# Designing a minibinder for glycine cleavage system H protein

How can a small helical protein grip a surface where acidic side chains lie among hydrophobic ones? Covering nonpolar groups is generally favorable, but taking water away from a carboxylate is costly unless a new partner replaces it. This site on the glycine cleavage system H protein from Actinomycetota poses that problem to a 63-residue minibinder.

Target sequence: MNIPEDLMYSADHQWIRVEEDGVIRIGVTDYAQDALGEVVFVDLPEIDLEIEKGNMLGEVESSKSVSEISAPMSGKIIEINDDLEVYPMKINEDPYGEGWICLMRTDGSNPIDVLLDADSYRLILEG

Starting binder: SQTPEAIAEKREMREHLRKWSHGERVRLYIRLARVAEELRAAGVSVEDAAVIVRRLGLAIARQ

Predicted starting complex, target first:
């Protein structure tokens, strides 16, 4: 199970990379992609969507199931990974890299106050 | 990049597919993924492949 130390996490099995200018990059963890199985479709959010933490920003359909992608923080979607429209399996193959889902500009909340570090996320998986 | 046309086409396809069972949607998506791989192998750009795959999916969903 790969849990990069330099990312932050949600209890809903998303990873978050803090970038510049209040922007976060969001994807699903290695645990999540393994639990999902073969991803065949990603219903990406629309750019400019304003969304509150915990609400659905998209869906992932796999050969096994349909799972919602919940917003790990409140903010506005400013970019989506268009490659996933054609190559949704990137979520399985490279969840922390090419499998990224969207960028969000946050509402000013500090990620440290609302997200988990790698050690805390690992505890949830063991839990 | 997302054009207004691409957004509208994706929305229409998803509206049709909501009436399908999960298994039926998965079979369509696997078919579309195979088309995408053939396009990639033929050297078609990701952008052009996205247009082709989206429109094929919509055409099938409209039936």
């Amino acid at each position: 199970m790969n849990i990069p130390e330099d990312l932050m996490y949600s209890a809903d099995h998303q990873w978050i990379r803090v970038e510049e200018d209040g922007v976060i990059r969001i994807g699903v963890t290695d645990y999540a992609q393994d639990a999902l199985g073969e991803v065949v479709f990603v219903d990406l959010p629309e750019i400019d969507l304003e969304i509150e933490k915990g609400n659905m920003l998209g869906e992932v359909e796999s050969s096994k199931s349909v799972s919602e992608i919940s917003a790990p923080m409140s903010g506005k979607i400013i970019e989506i990974n268009d490659d996933l429209e054609v190559y949704p399996m990137k979520i399985n193959e490279d969840p922390y890299g090419e499998g990224w889902i969207c960028l969000m500009r946050t509402d000013g909340s500090n990620p440290i106050d609302v997200l988990l570090d790698a050690d805390s996320y690992r505890l949830i998986l063991e839990g | 990049s997302q054009t207004p046309e691409a957004i509208a086409e994706k929305r229409e396809m998803r509206e049709h597919l909501r009436k399908w069972s999960h298994g039926e949607r998965v079979r369509l998506y696997i078919r579309l993924a195979r088309v995408a791989e053939e396009l990639r192998a033929a050297g078609v750009s990701v952008e052009d492949a996205a247009v082709i795959v989206r429109r094929l999916g919509l055409a099938i969903a409209r039936q």

Every structure and outcome here is computed, and none has been checked by experiment. Each candidate makes one change to the current lead, the best design so far.

## 1. A33G

Q: Does A33G compromise predicted recognition of the target?

A: No, predicted recognition improves, and this candidate becomes the current lead. Neither alanine nor glycine at this position in binder helix 2 keeps a steady contact with the target, so the contacts do not explain the gain.

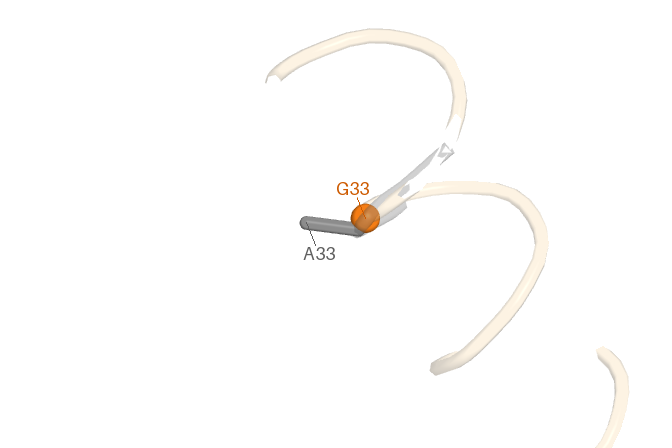
A33G, with no target residue near enough to draw; close-ups show the old side chain in gray, the new in orange and target residues in blue. Here and below, any dashes link polar atoms that lie close in one sampled model; only those that persist from model to model count as bonds in the text.

## 2. R25E

Q: Any binding penalty from R25E?

A: Yes, a penalty is predicted. Arg25, in binder helix 2, forms a salt bridge with target Glu61. Glutamate rests against the same residue but brings like charges together, which probably accounts for the cost. Binder Arg14 also loses its bridge to target Asp43.

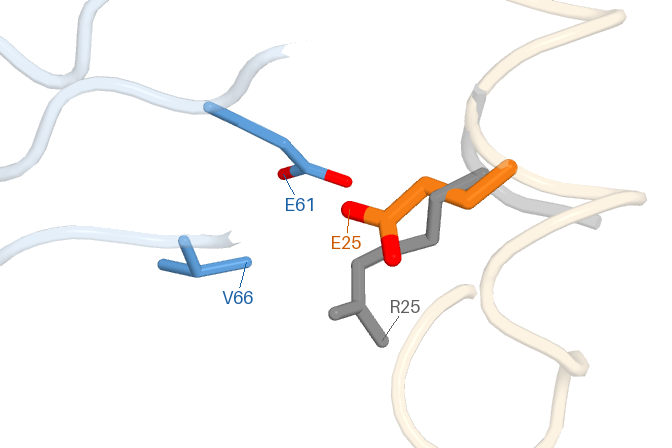
R25E beside target Glu61 and Val66.

## 3. R25V

Q: What happens to binding if we go with R25V?

A: Predicted binding gets far weaker. Valine is short and uncharged, so it cannot replace the salt bridge from binder Arg25 to target Glu61. That loss is a plausible cause, although this candidate cannot be placed reliably on the target.

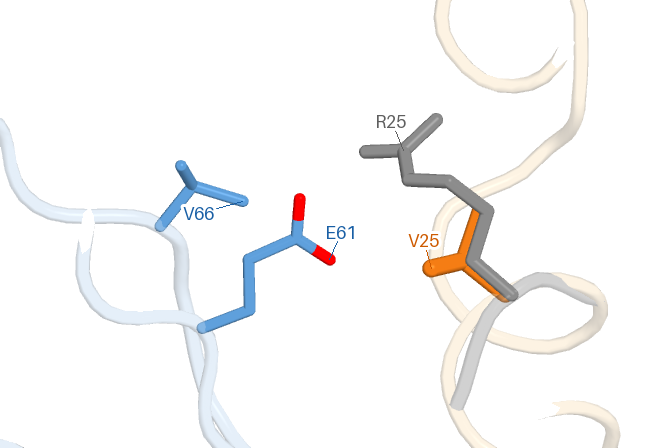
R25V with target Glu61 and Val66.

## 4. Y29K

Q: Is the Y29K candidate better, worse or tied?

A: Far worse, by prediction. Tyr29, in binder helix 2, lies against target Val40, Phe41 and Glu61, whereas lysine yields no dependable bound arrangement. A flexible, charged chain seems a poor cover for this partly hydrophobic patch, even with acids nearby.

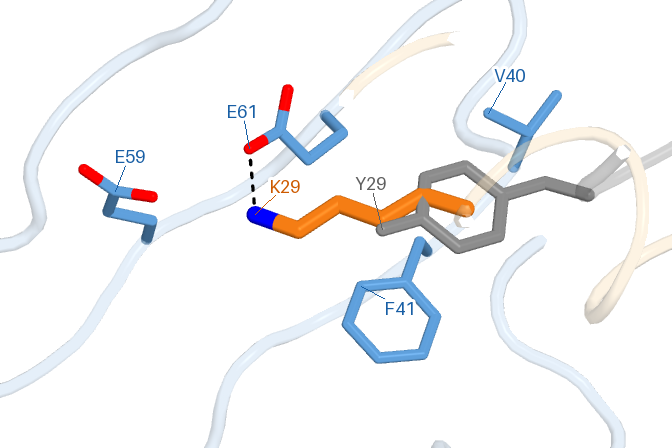
Y29K near target Val40, Phe41, Glu59 and Glu61.

## 5. K10Y

Q: Is K10Y an upgrade over the current lead?

A: No, it is a predicted downgrade. Lys10, in binder helix 1, only grazes target Glu85. Tyrosine meets target Phe41 and Asp43, hydrogen bonding to Asp43 and the Val42 backbone. These added contacts do not explain the decline; giving up a positive charge near an acidic surface may outweigh them.

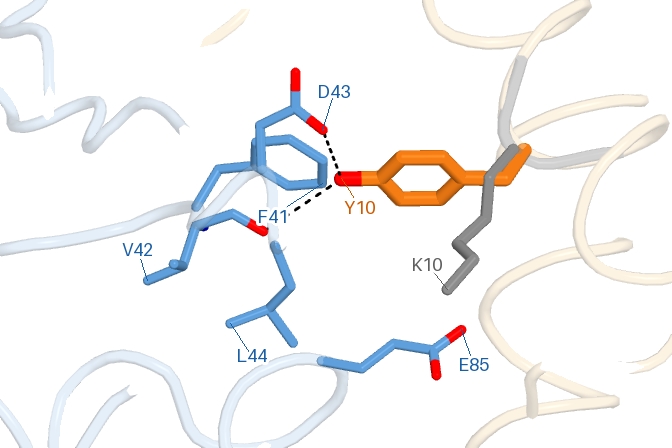
K10Y among target Phe41, Val42, Asp43, Leu44 and Glu85.

## 6. H22S

Q: If we make H22S, do we lose affinity?

A: Yes, computed affinity falls sharply. His22, in binder helix 2, hydrogen bonds to the backbone of target Ser62 and nestles against Lys64 and Ser65. Serine holds no lasting contact, presumably because it is too short. Binder Arg14 also loses its bridges to target Glu59 and Glu61.

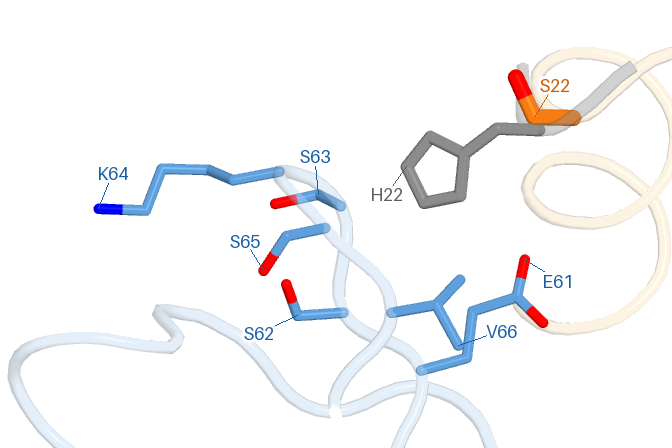
H22S beside the target stretch from Glu61 to Val66.

## 7. R11K

Q: Does R11K compromise recognition of the target?

A: No, modelled recognition is about the same, and the current lead stays. Lysine drops the salt bridge between Arg11, in binder helix 1, and target Glu46, while binder Arg14 parts from target Glu59 and Glu61. Some salt bridges appear dispensable, at least when the positive charge remains.

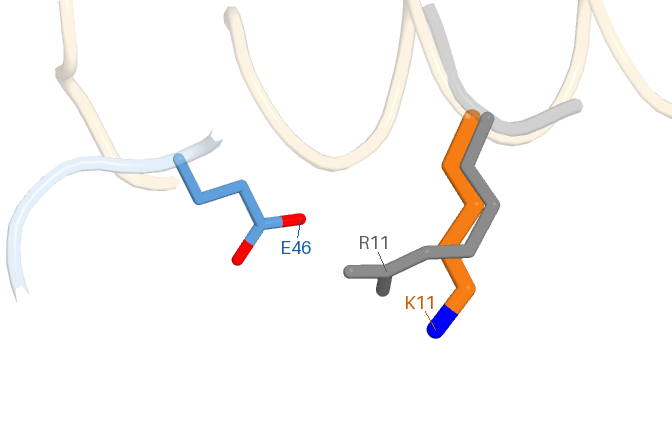
R11K with target Glu46.

## 8. Y29L

Q: Any binding penalty from Y29L?

A: Yes, a large one is predicted. Leucine still touches target Val40 and Phe41 but lacks binder Tyr29's contact with target Glu61. Hydrophobicity alone seems insufficient: the position may need a broad ring, a polar group that reaches the acid, or both.

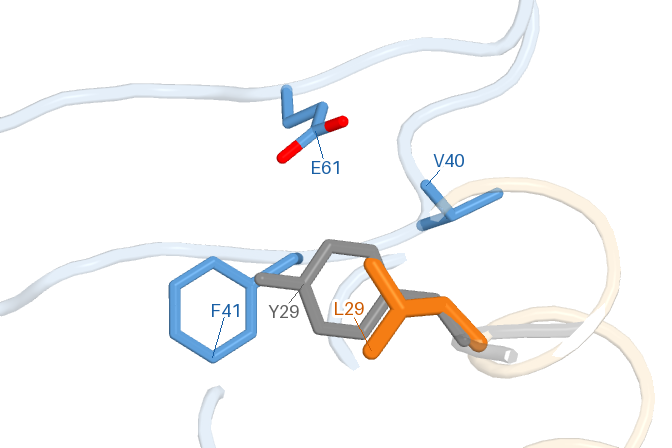
Y29L near target Val40, Phe41 and Glu61.

## 9. H22F

Q: What happens to binding with H22F?

A: It is expected to get much weaker, and no trustworthy complex emerges. Phenylalanine keeps a ring but cannot reproduce the hydrogen bond from binder His22 to the target Ser62 backbone. Together with the serine result, this suggests that both size and polarity matter here.

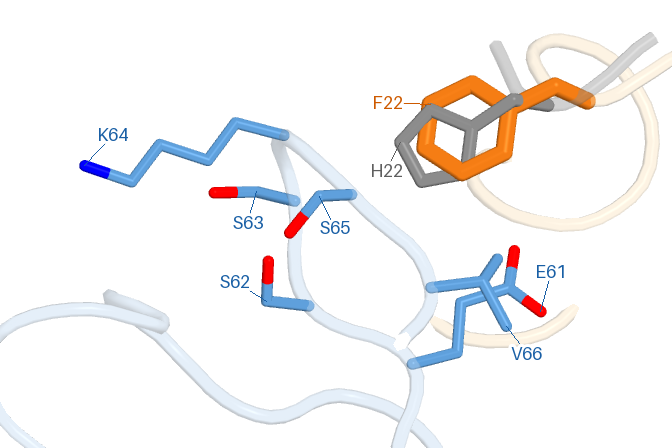
H22F alongside target residues Glu61 through Val66.

## 10. Y29W

Q: Better, worse or tie: which describes Y29W?

A: A predicted tie, so binder Tyr29 stays. Tryptophan covers target Val40 and Phe41 and hydrogen bonds to Glu61, although binder Met13 and Arg14 lose touch with target Phe41. A large aromatic ring bearing a polar group may be what lysine and leucine lack.

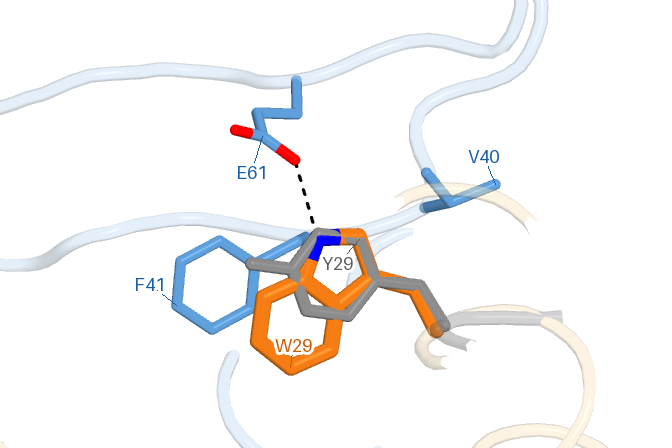
Y29W with target Val40, Phe41 and Glu61.

## 11. M13Y

Q: Is M13Y an upgrade for binding?

A: No, it is a sideways move in the prediction and is not kept. Like Met13 in binder helix 1, tyrosine leans on target Phe41. Binder Tyr29 gains a hydrogen bond to target Glu61, and binder Arg54 a salt bridge to target Glu85, without evident net benefit.

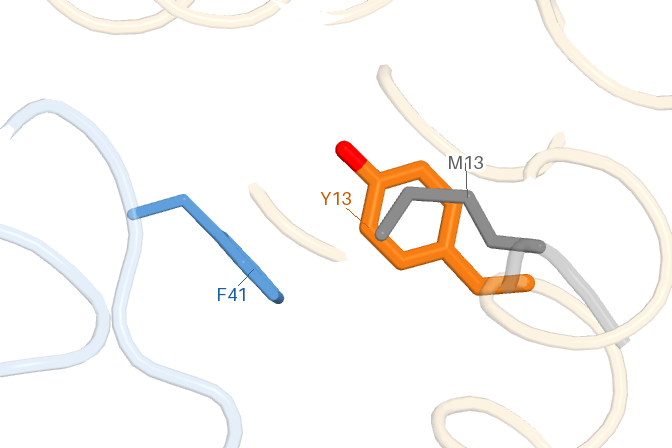
M13Y beside target Phe41.

## 12. A36M

Q: If we make A36M, do we lose affinity?

A: Yes, predicted affinity falls. Ala36, in binder helix 2, lightly brushes target Val86 and Tyr87. Methionine presses against Val86, but binder Arg40 and Val46 leave target Tyr87, and binder Met13 leaves target Phe41. The extra bulk may hold the surfaces apart.

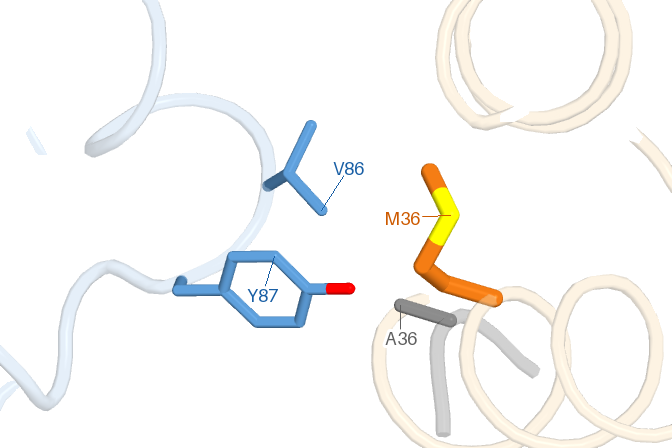
A36M near target Val86 and Tyr87.

## 13. R25K

Q: Does R25K compromise recognition of the target?

A: Yes, computed recognition is compromised. Lysine preserves the salt bridge to target Glu61, so charge alone seems insufficient; arginine's longer reach and flat guanidinium group may fit better. Binder helix 1 also loses contacts with target Phe41 and Glu59, though Y29W tolerates those same losses.

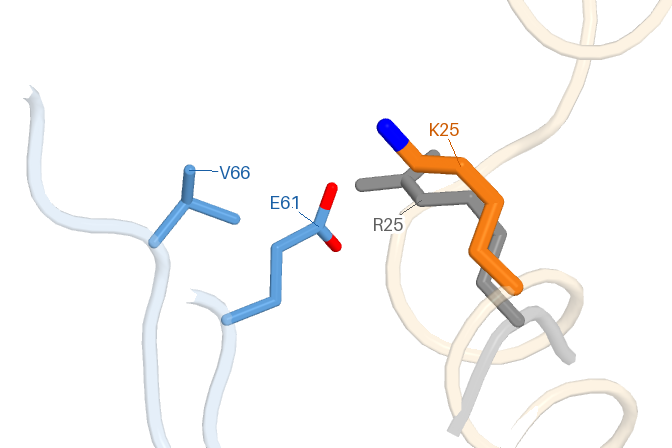
R25K beside target Glu61 and Val66.

## 14. H16R

Q: Any binding penalty from H16R?

A: None; it is a predicted bonus, and H16R joins A33G in the current lead. Neither residue at this position in binder helix 1 steadily contacts the target, and binder Arg40 now approaches the like-charged target Lys90. Contacts leave the gain unexplained, though long-range attraction to the acidic target could contribute.

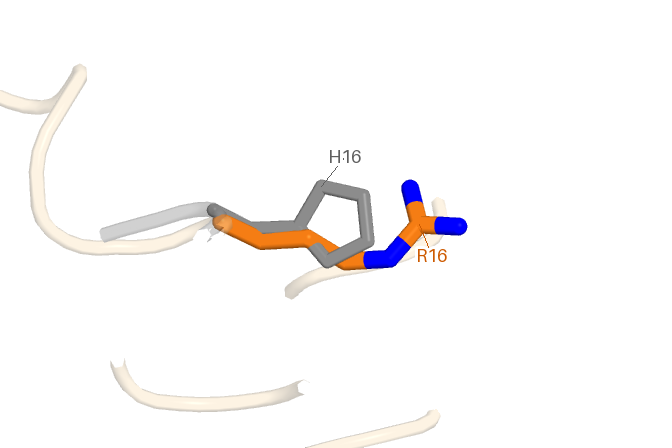
H16R, with no target residue close enough to show.

## 15. R25V

Q: What happens to binding if we make R25V with binder Arg16 in place?

A: Modelled binding gets far weaker. Valine scarcely reaches target Glu61, so the salt bridge disappears, and binder Tyr29 also loses contact with that acid. New contacts from binder His22 to target Glu61 and Ser63 do not compensate. Added charge elsewhere apparently cannot replace a well-placed arginine.

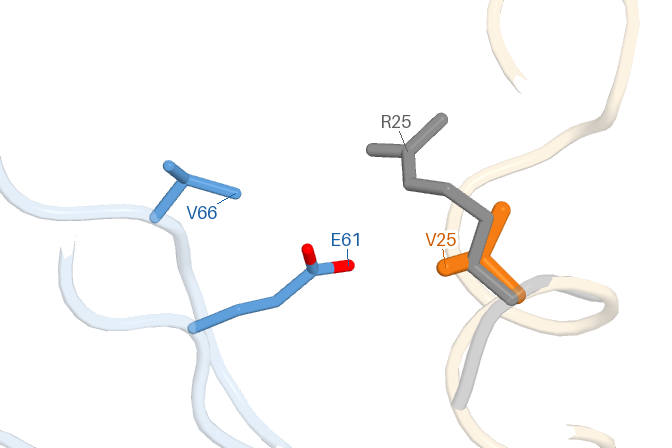
R25V near target Glu61 and Val66.

## 16. E37L

Q: Should E37L be tagged better, worse or tie?

A: Better, by prediction, and it becomes the current lead. Glu37, in binder helix 2, only skims target Tyr87 and Met89, while leucine settles against Tyr87. Among other shifts, binder Ile30 reaches target Val40 and binder Arg40 reaches target Val86. Both nonpolar packing and the removal of a negative charge may help.

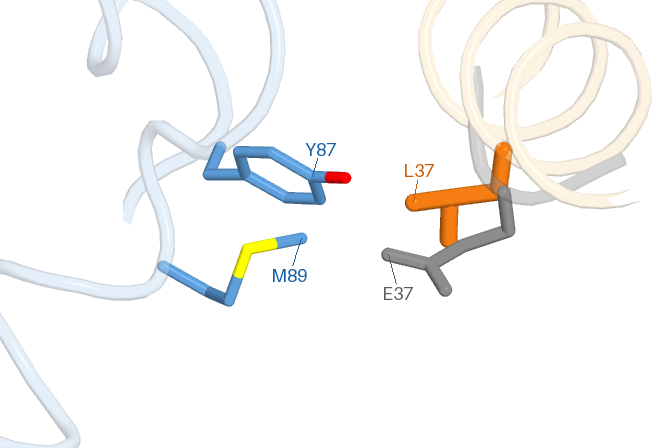
E37L with target Tyr87 and Met89.

## 17. R14F

Q: Is R14F an upgrade over the current lead?

A: No, it is a computed downgrade. Arg14, in binder helix 1, lies on target Phe41 and forms salt bridges with Asp43, Glu59 and Glu61. Phenylalanine merely rests against Asp43, probably covering a carboxylate without offering it a charged partner.

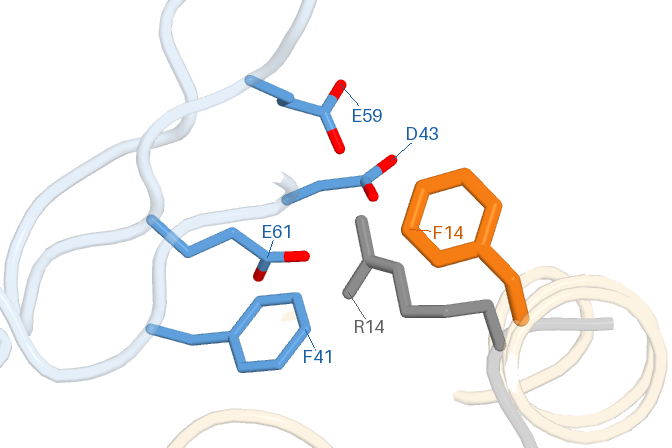
R14F among target Phe41, Asp43, Glu59 and Glu61.

## 18. L37F

Q: If we make L37F, do we lose affinity?

A: No, predicted affinity is roughly kept, and binder Leu37 stays. Phenylalanine gives up leucine's contact with target Tyr87, and binder Ile30 leaves target Val40. The tie suggests that E37L owes more to removing glutamate than to those particular contacts.

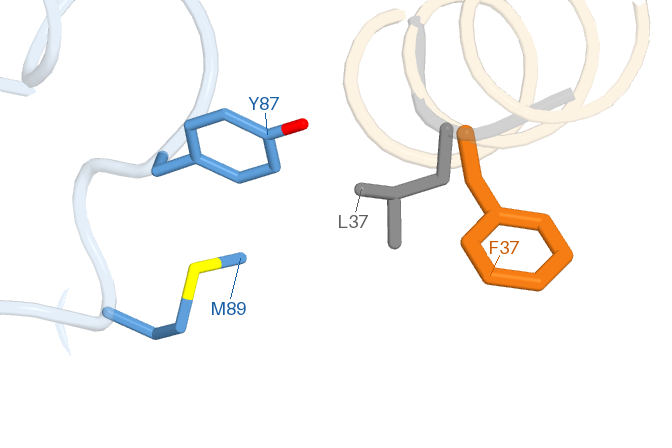
L37F near target Tyr87 and Met89.

## 19. R40A

Q: Does R40A compromise recognition of the target?

A: Yes, predicted recognition suffers. Arg40, in binder helix 2, lies along target Val86 and Tyr87 and hydrogen bonds to Tyr87, which alanine hardly reaches. Binder Gln2 and Lys10 also lose hydrogen bonds to the target backbone. Arginine's length, polar tip and charge may all contribute.

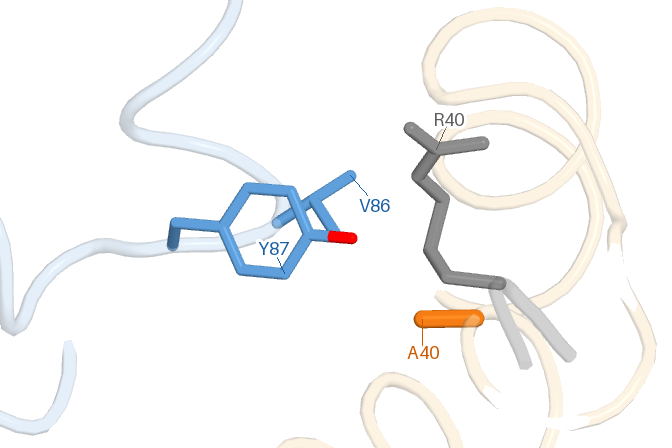
R40A beside target Val86 and Tyr87.

## What this target wants

The best design is candidate 16, which carries A33G, H16R and E37L. It is predicted to bind far better than the starting binder, with a confidently modelled interface.

Final binder: SQTPEAIAEKREMRERLRKWSHGERVRLYIRLGRVALELRAAGVSVEDAAVIVRRLGLAIARQ

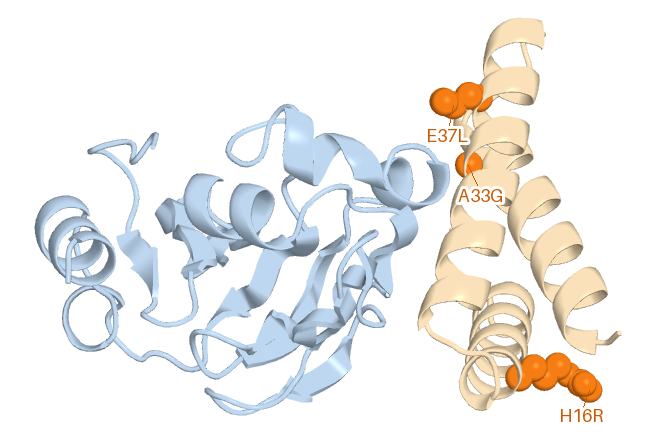
The final complex, with the target pale blue, the binder pale orange and side chains that differ from the start as orange spheres.

The predictions favor an interface built around binder helix 2. His22 supplies a polar ring for the backbone of target Ser62, and Arg25 pairs with target Glu61. Binder position 29 needs a polar aromatic, tyrosine or tryptophan, over target Val40 and Phe41. Further support comes from binder Arg14 among target Asp43, Glu59 and Glu61, and from binder Arg40 against target Val86 and Tyr87.

Elsewhere on the binder, the predictions favor Gly33, a small residue at 36, Arg16, and leucine or phenylalanine in place of Glu37. The last two preferences are consistent with an acidic target favoring a more positive partner. Lysine at 11 and tyrosine at 13 are tolerated.

The changes to avoid, according to these predictions, are an acid facing target Glu61, shorter substitutes for binder Arg25 or Arg40, serine or phenylalanine at binder position 22, a nonaromatic residue at 29, and aromatic rings in place of binder Lys10 or Arg14.